The target was the GTP-binding protein EngB from Similichlamydia, or possibly one domain of it, and the binder was a nanobody.

Target sequence: MYNLSSLFGEIRKVCDTLSPLEDERLTRHLKKPKIVLLGRSNVGKSTLLNRLCGQQLVRSSKTPGSSQAFSVFTLGHSTLLIDTPGYGFTKAPLKQKEKWTRAWNRYLDTDDPTRIFLLLIDSKVGPKEQDLASLHWLQAKQIPFLLALTKCDRSTQRERKQWDTIWLSLDIPKASILPCSIKDASSWKRLRQAIGQTLSEVLHATH

Starting nanobody: DVQLQASGGGSVQAGGSLRLSCVASQNVLDLNMMGWYRQVPGSQRERVALIEDGDEYYAGSVEGRFTISRDNAKNSIYLQMNNLKPEDSAVYYCRAYLFAGYWGQGTQVTVSS

The predicted pose of the binder on its target:
Amino acid sequence: MYNLSSLFGEIRKVCDTLSPLEDERLTRHLKKPKIVLLGRSNVGKSTLLNRLCGQQLVRSSKTPGSSQAFSVFTLGHSTLLIDTPGYGFTKAPLKQKEKWTRAWNRYLDTDDPTRIFLLLIDSKVGPKEQDLASLHWLQAKQIPFLLALTKCDRSTQRERKQWDTIWLSLDIPKASILPCSIKDASSWKRLRQAIGQTLSEVLHATH
Amino acid sequence: DVQLQASGGGSVQAGGSLRLSCVASQNVLDLNMMGWYRQVPGSQRERVALIEDGDEYYAGSVEGRFTISRDNAKNSIYLQMNNLKPEDSAVYYCRAYLFAGYWGQGTQVTVSS
């Protein structure tokens, strides 16, 4: 098993950037495995990170111009955490949104075999158009990903099961779908283990 | 990573049968989900059959005629296709999912009327 204590250690911010694969501040980190967070605004990223790592992350809202950029952190000794702006309706200026879209598309088009994606989906709301577009793209590019179903403490099992047909239609294995609840400590342990396993396979899948 | 080799395609008259095989480079027991897809030129690939933890799923157009199975000793999955129809003609691909989806090379199935 991947060493989870070294994976989910201290989080330290490195930079905000539109060019995470080319930014000089990240040169020493380029070969590190990367966890890329995706999801709609308010999907529960802050809670997830607090539960995974025991730390709160002060994100881009207080850094000028950083609300529409990649936020890059070191996670423990050997891993990068890359946070993306929540997608959905936003008040960011149009020019800033356009710069983000170009940067995102460039990042998606560039091969990086060391990254995995963690897509957060509110378990009661379910997947929306942008979530589905992300899933189709990840599958088309054969990029490893996991689904974290967030806020399961606020949804019933019946509400969550209504999405099972969608996951099956997208060929998403049950093992890749991780329900997360602030009322269930073992749910966060399972998510950490799935992330560690996925990263271990990415690191060892060079041949 | 996972390498998949599909075989068993060929030509058959309508009403006939074929069995497709897909051999995986990894132990089949380590794969979370496996399936068969098909593609007619100019169209997107469509899912035909899927197996996950013993559960089998089929496209409506093939249900009752096709059967997916696996043989752990031979590190293989199969698609038994019975009562074949001209509309089943396609290139058939196997797919396996570990932490991402992997595709095998296709095998051609041609069903003549």

The target site comprised P144 to L146, much of the stretch from L168 to S176, and a helical surface from A194 to H204, mixing nonpolar and charged side chains. Numbering runs sequentially along each chain, without an antibody scheme, and all changes were in the binder. Every structure and outcome here was computed, and none came from an experiment.

## Mutant 1: N32L and Y97S

N32L in CDR1 was paired with Y97S in CDR3. The starting design had no reliable placement on the target, so its contacts were unknown. The pair was predicted to weaken binding and was dropped.

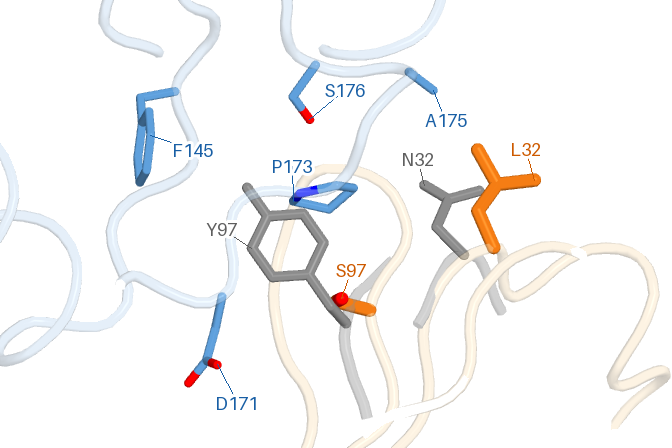
N32L and Y97S with target F145, D171, P173, A175 and S176, showing old side chains in gray, new ones in orange and target residues in blue. Dashes in these pictures mark polar contacts in a single prediction; the text follows the consensus of the predictions, so the two can differ.

## Mutant 2: Y97N

Y97N alone replaced the aromatic ring with a small amide. Modelled with the target, this mutant seemed a weaker binder than the start. Its placement was too uncertain to show why.

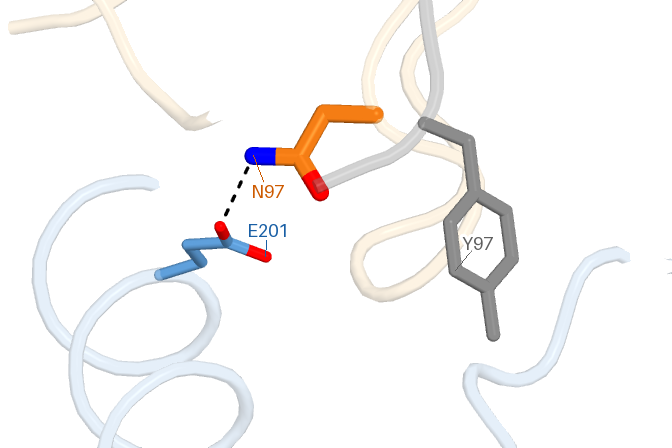
Y97N with target E201, the old binder overlaid on the new pose.

## Mutant 3: L50N

L50N made a nonpolar CDR2 position polar. With this change, affinity was expected to decrease, though no trustworthy contacts explained the loss.

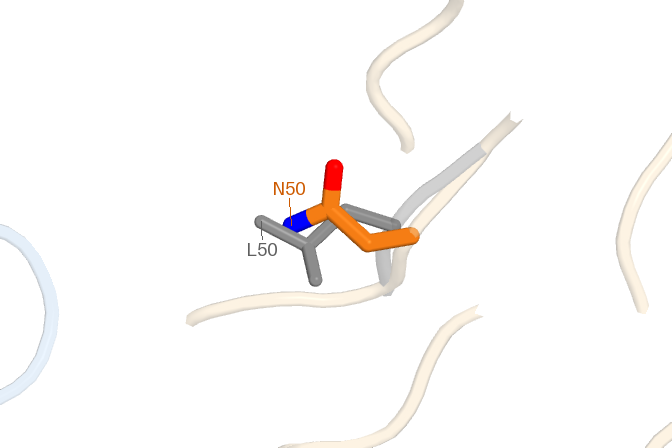
L50N, with the old binder overlaid on the new pose and no target residue near enough to draw.

## Mutant 4: Y97K and F99M

Y97K and F99M exchanged two CDR3 rings for flexible chains, one positively charged. Incorporating them left predicted affinity about the same and the placement unresolved, so the start was retained.

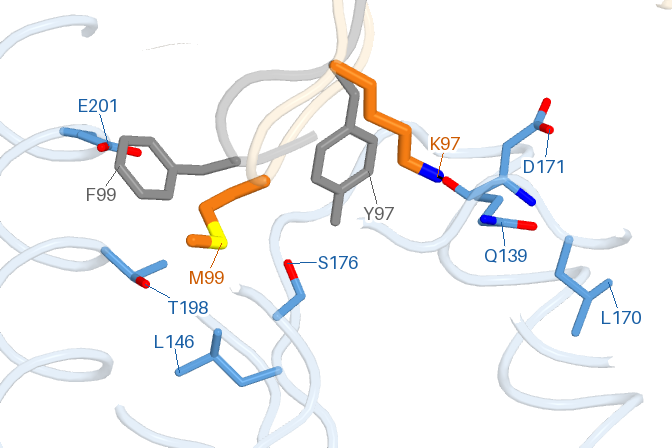
Y97K and F99M with target residues including L146, D171, T198 and E201.

## Mutant 5: L50R and E52D

In CDR2, L50R added a positive charge and E52D shortened an acidic side chain. Together they weakened computed binding, again without a dependable structure to interpret.

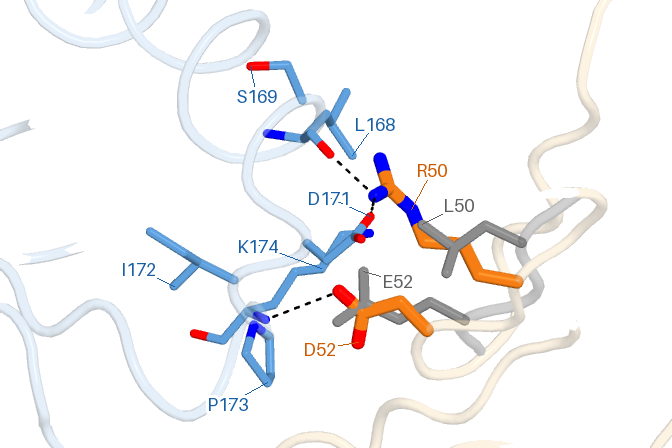
L50R and E52D with target L168, S169 and D171 to K174.

## Mutant 6: R95N

R95N removed a positive charge at the base of CDR3. The modelled mutant appeared to bind more weakly, and its position remained uncertain. The start was still the best design so far.

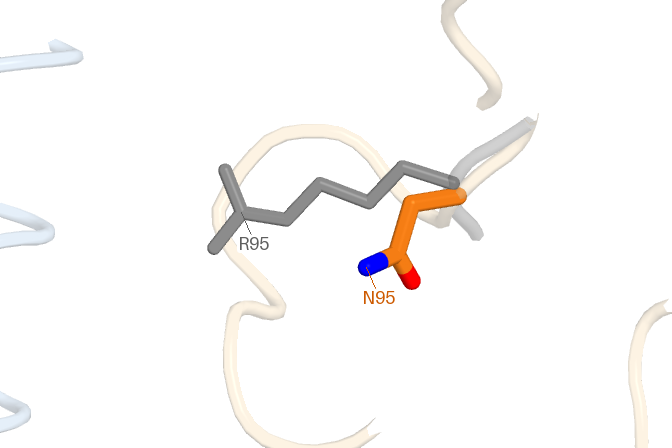
R95N, with the old binder overlaid on the new pose and no target residue within drawing range.

## Mutant 7: L98R and F99Y

L98R and F99Y added a charge and a hydroxyl at CDR3 positions whose contacts were unknown. Affinity was expected to increase, and both changes were carried forward.

The binder now had a credible placement. Its R98 formed a salt bridge with target E201, while Y99 lay against target L146, A175, Q197 and T198. Charge pairing and a tyrosine suited to a partly polar patch may both have helped, but neither change was tested alone.

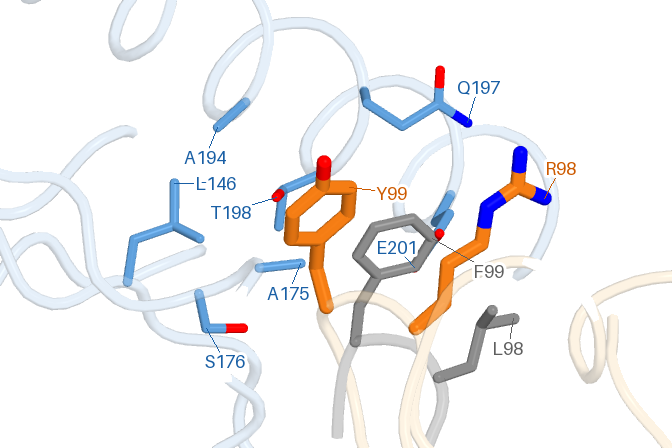
L98R and F99Y with target L146, A175, S176, A194, Q197, T198 and E201.

## Mutant 8: Y57N and Y102I

Y57N removed a CDR2 ring resting on target L168, and Y102I removed a CDR3 tyrosine hydrogen-bonded to target E201. Incorporating both sharply reduced predicted affinity, and they were discarded. The binder could no longer be placed reliably, perhaps because it lost support on two parts of the site at once.

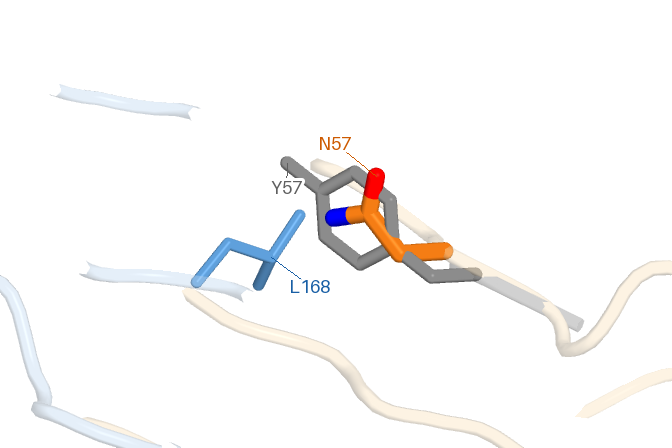
Y57N with target L168.

## Mutant 9: D55L and Y57R

In CDR2, D55L replaced an acid paired with target K174, and Y57R replaced the ring on target L168. Predicted binding stayed much as it was, and neither change was kept.

L55 only grazed K174. R57 still leaned on L168, hydrogen-bonded to its backbone and formed a salt bridge with target D171. Binder L50 gained contact with D171, while Y97 lost it and M33 left target I172. These gains and losses plausibly cancelled.

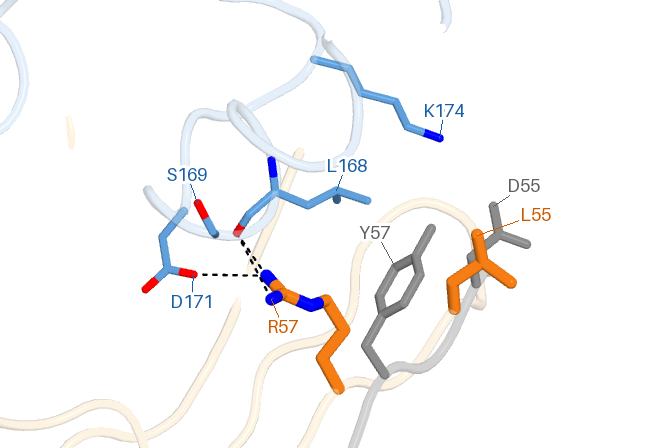
D55L and Y57R with target L168, S169, D171 and K174.

## Mutant 10: A100L

A100L enlarged a CDR3 alanine that touched target P144. In the model this was a far stronger binder, and it became the best design so far.

The leucine kept P144 and also reached target E201 and V202. It probably filled space that alanine left open, burying nonpolar surface between the target's loop and helix.

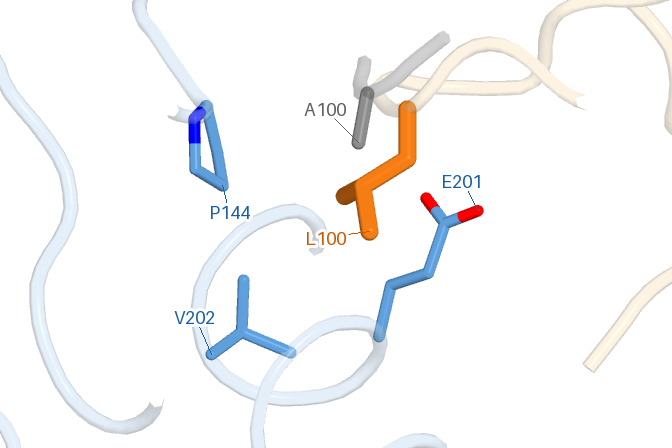
A100L with target P144, E201 and V202.

## Mutant 11: R98N and L100H

R98N shortened the residue lying against target E201, and L100H replaced the leucine touching target P144, E201 and V202. With both changes, affinity was expected to fall steeply, and they were rejected.

No reliable placement remained. A polar histidine may have suited the leucine's niche poorly, although losing the arginine could also have mattered.

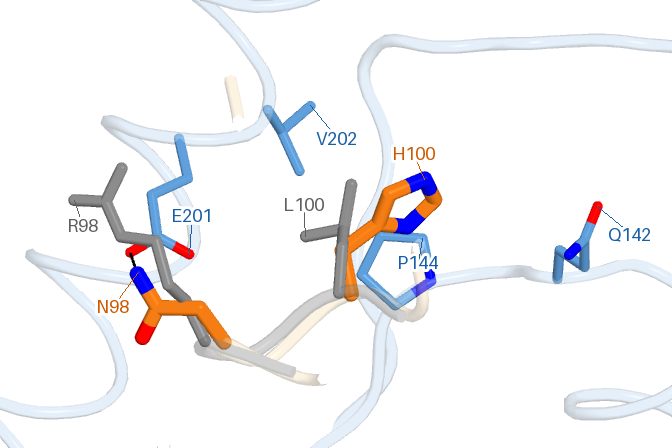
R98N and L100H with target Q142, P144, E201 and V202.

## Mutant 12: N32F and G101E

N32F replaced a CDR1 residue touching target A175, and G101E replaced a CDR3 glycine with no consistent target contact. Incorporating them boosted predicted affinity, and both were kept.

Neither new residue touched the target consistently. Elsewhere, binder R95 gained a salt bridge with target D171, and the R98 backbone gained a hydrogen bond to target S176. Target E201 lost its packing with R98 and its hydrogen bond to the Y99 backbone. The benefit may have come indirectly through loop shape, and could not be assigned to either change.

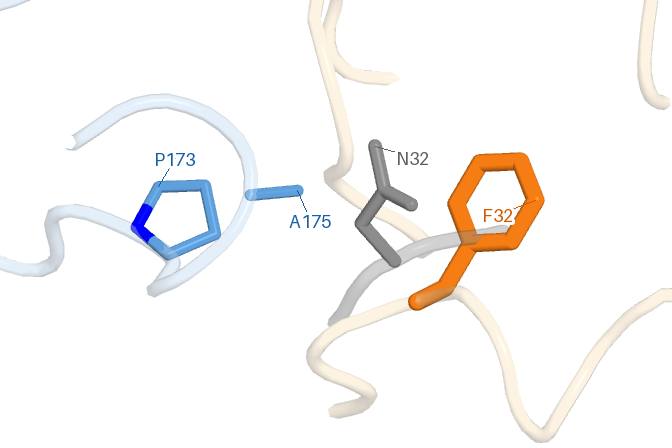
N32F with target P173 and A175.

## Mutant 13: Y97K

Y97K replaced the CDR3 ring resting on target P173. The change was predicted to weaken binding and was not kept.

The lysine still touched P173 and hydrogen-bonded to the backbone of target D171. Binder Y99 gained contact with target E201, but M33 lost target I172. In this design, a flat ring probably fitted the proline better than a flexible chain did.

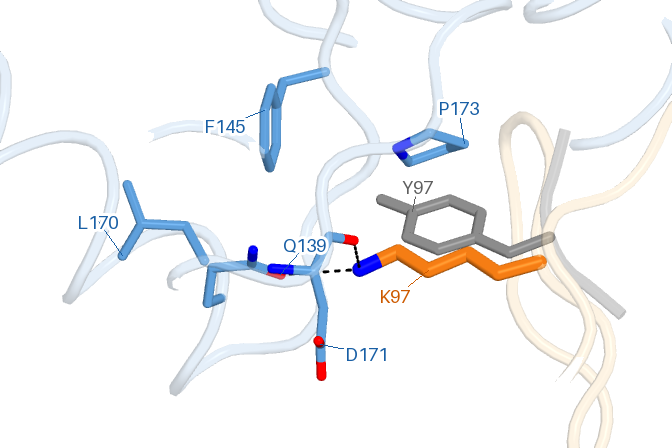
Y97K with target Q139, F145, L170, D171 and P173.

## Mutant 14: V28I and Y97K

V28I enlarged a CDR1 residue with no lasting target contact, while Y97K again removed the ring from target P173. The modelled mutant seemed a weaker binder than the best design so far.

I28 found no steady partner, and K97 repeated its previous contacts. Binder M33 did not lose target I172 this time, which pointed to the missing tyrosine as the likelier cost.

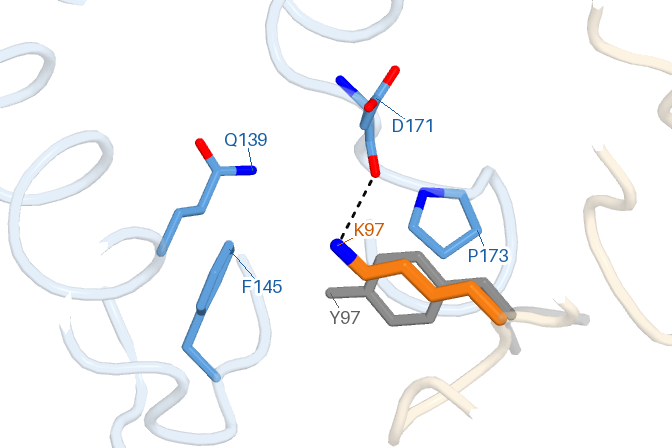
Y97K with target Q139, F145, D171 and P173.

## Mutant 15: M33Q and D53G

M33Q replaced a CDR1 methionine spanning target D171, I172 and P173, and D53G removed a CDR2 acid paired with target K174. Affinity was expected to decrease, and the pair was set aside.

Q33 retained only P173, and G53 made no stable contact. Reduced packing, the lost salt bridge or both could have been responsible.

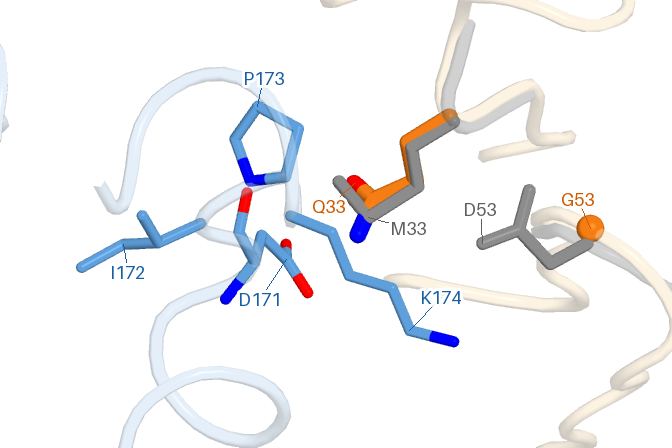
M33Q and D53G with target D171, I172, P173 and K174.

## Mutant 16: M33Q and Y97K

M33Q and Y97K replaced two residues that met at target P173, the methionine also covering D171 and I172. Incorporating them reduced computed affinity, so neither was kept.

Both new side chains touched only P173. Binder R95 traded its salt bridge with D171 for a hydrogen bond to that residue's backbone. New contacts from binder Y99 and L100 to target E201 apparently did not compensate for the poorer coverage of the loop.

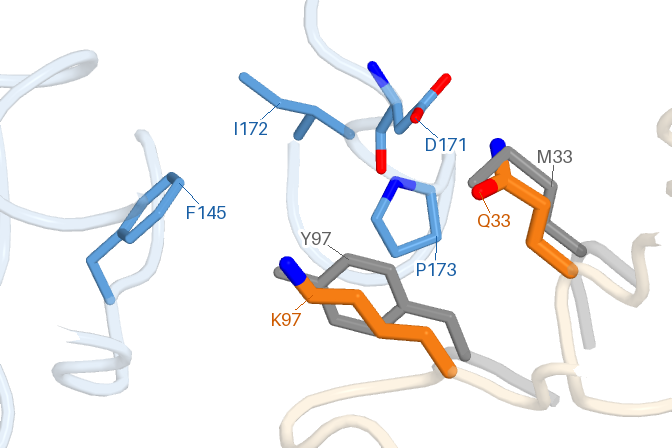
M33Q and Y97K with target F145, D171, I172 and P173.

## The design and its interface

The best design overall was mutant 12, which carried N32F, L98R, F99Y, A100L and G101E. It had a confidently modelled interface and was predicted to bind far better than the start.

Final sequence: DVQLQASGGGSVQAGGSLRLSCVASQNVLDLFMMGWYRQVPGSQRERVALIEDGDEYYAGSVEGRFTISRDNAKNSIYLQMNNLKPEDSAVYYCRAYRYLEYWGQGTQVTVSS

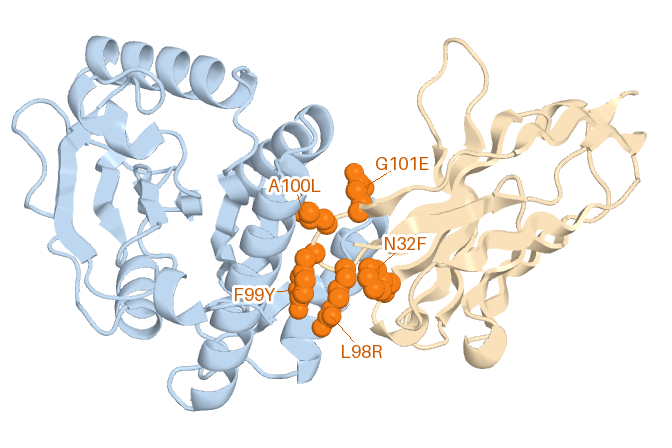
The whole final complex, with the target pale blue, the binder pale orange and side chains that differ from the start as orange spheres.

The predictions favored substantial side chains in CDR3. The clearest case was leucine at binder position 100, between target P144, E201 and V202. Beside it, Y99 covered target L146, A175, A194, Q197 and T198, and Y102 hydrogen-bonded to E201. R98 ended with only a backbone contact, so the need for its charge remained uncertain.

Along the target's D171 to K174 stretch, the predictions favored packing flanked by complementary charges. Binder M33 and Y97 covered P173. Binder R47 and R95 paired with D171, which also accepted a hydrogen bond from framework Y37. The binder's acidic D53 and D55 paired with K174, while E52 bonded to its backbone. Position 57 reached target L168 with either tyrosine or, alongside D55L, arginine.

The predictions generally disfavored replacing binder Y97, although lysine was neutral alongside F99M in the starting design. They also disfavored R95N, L50N and combinations that put smaller or more polar residues at 33, 57 or 100. Added hydrogen bonds did not rescue mutants that gave up the ring against target P173.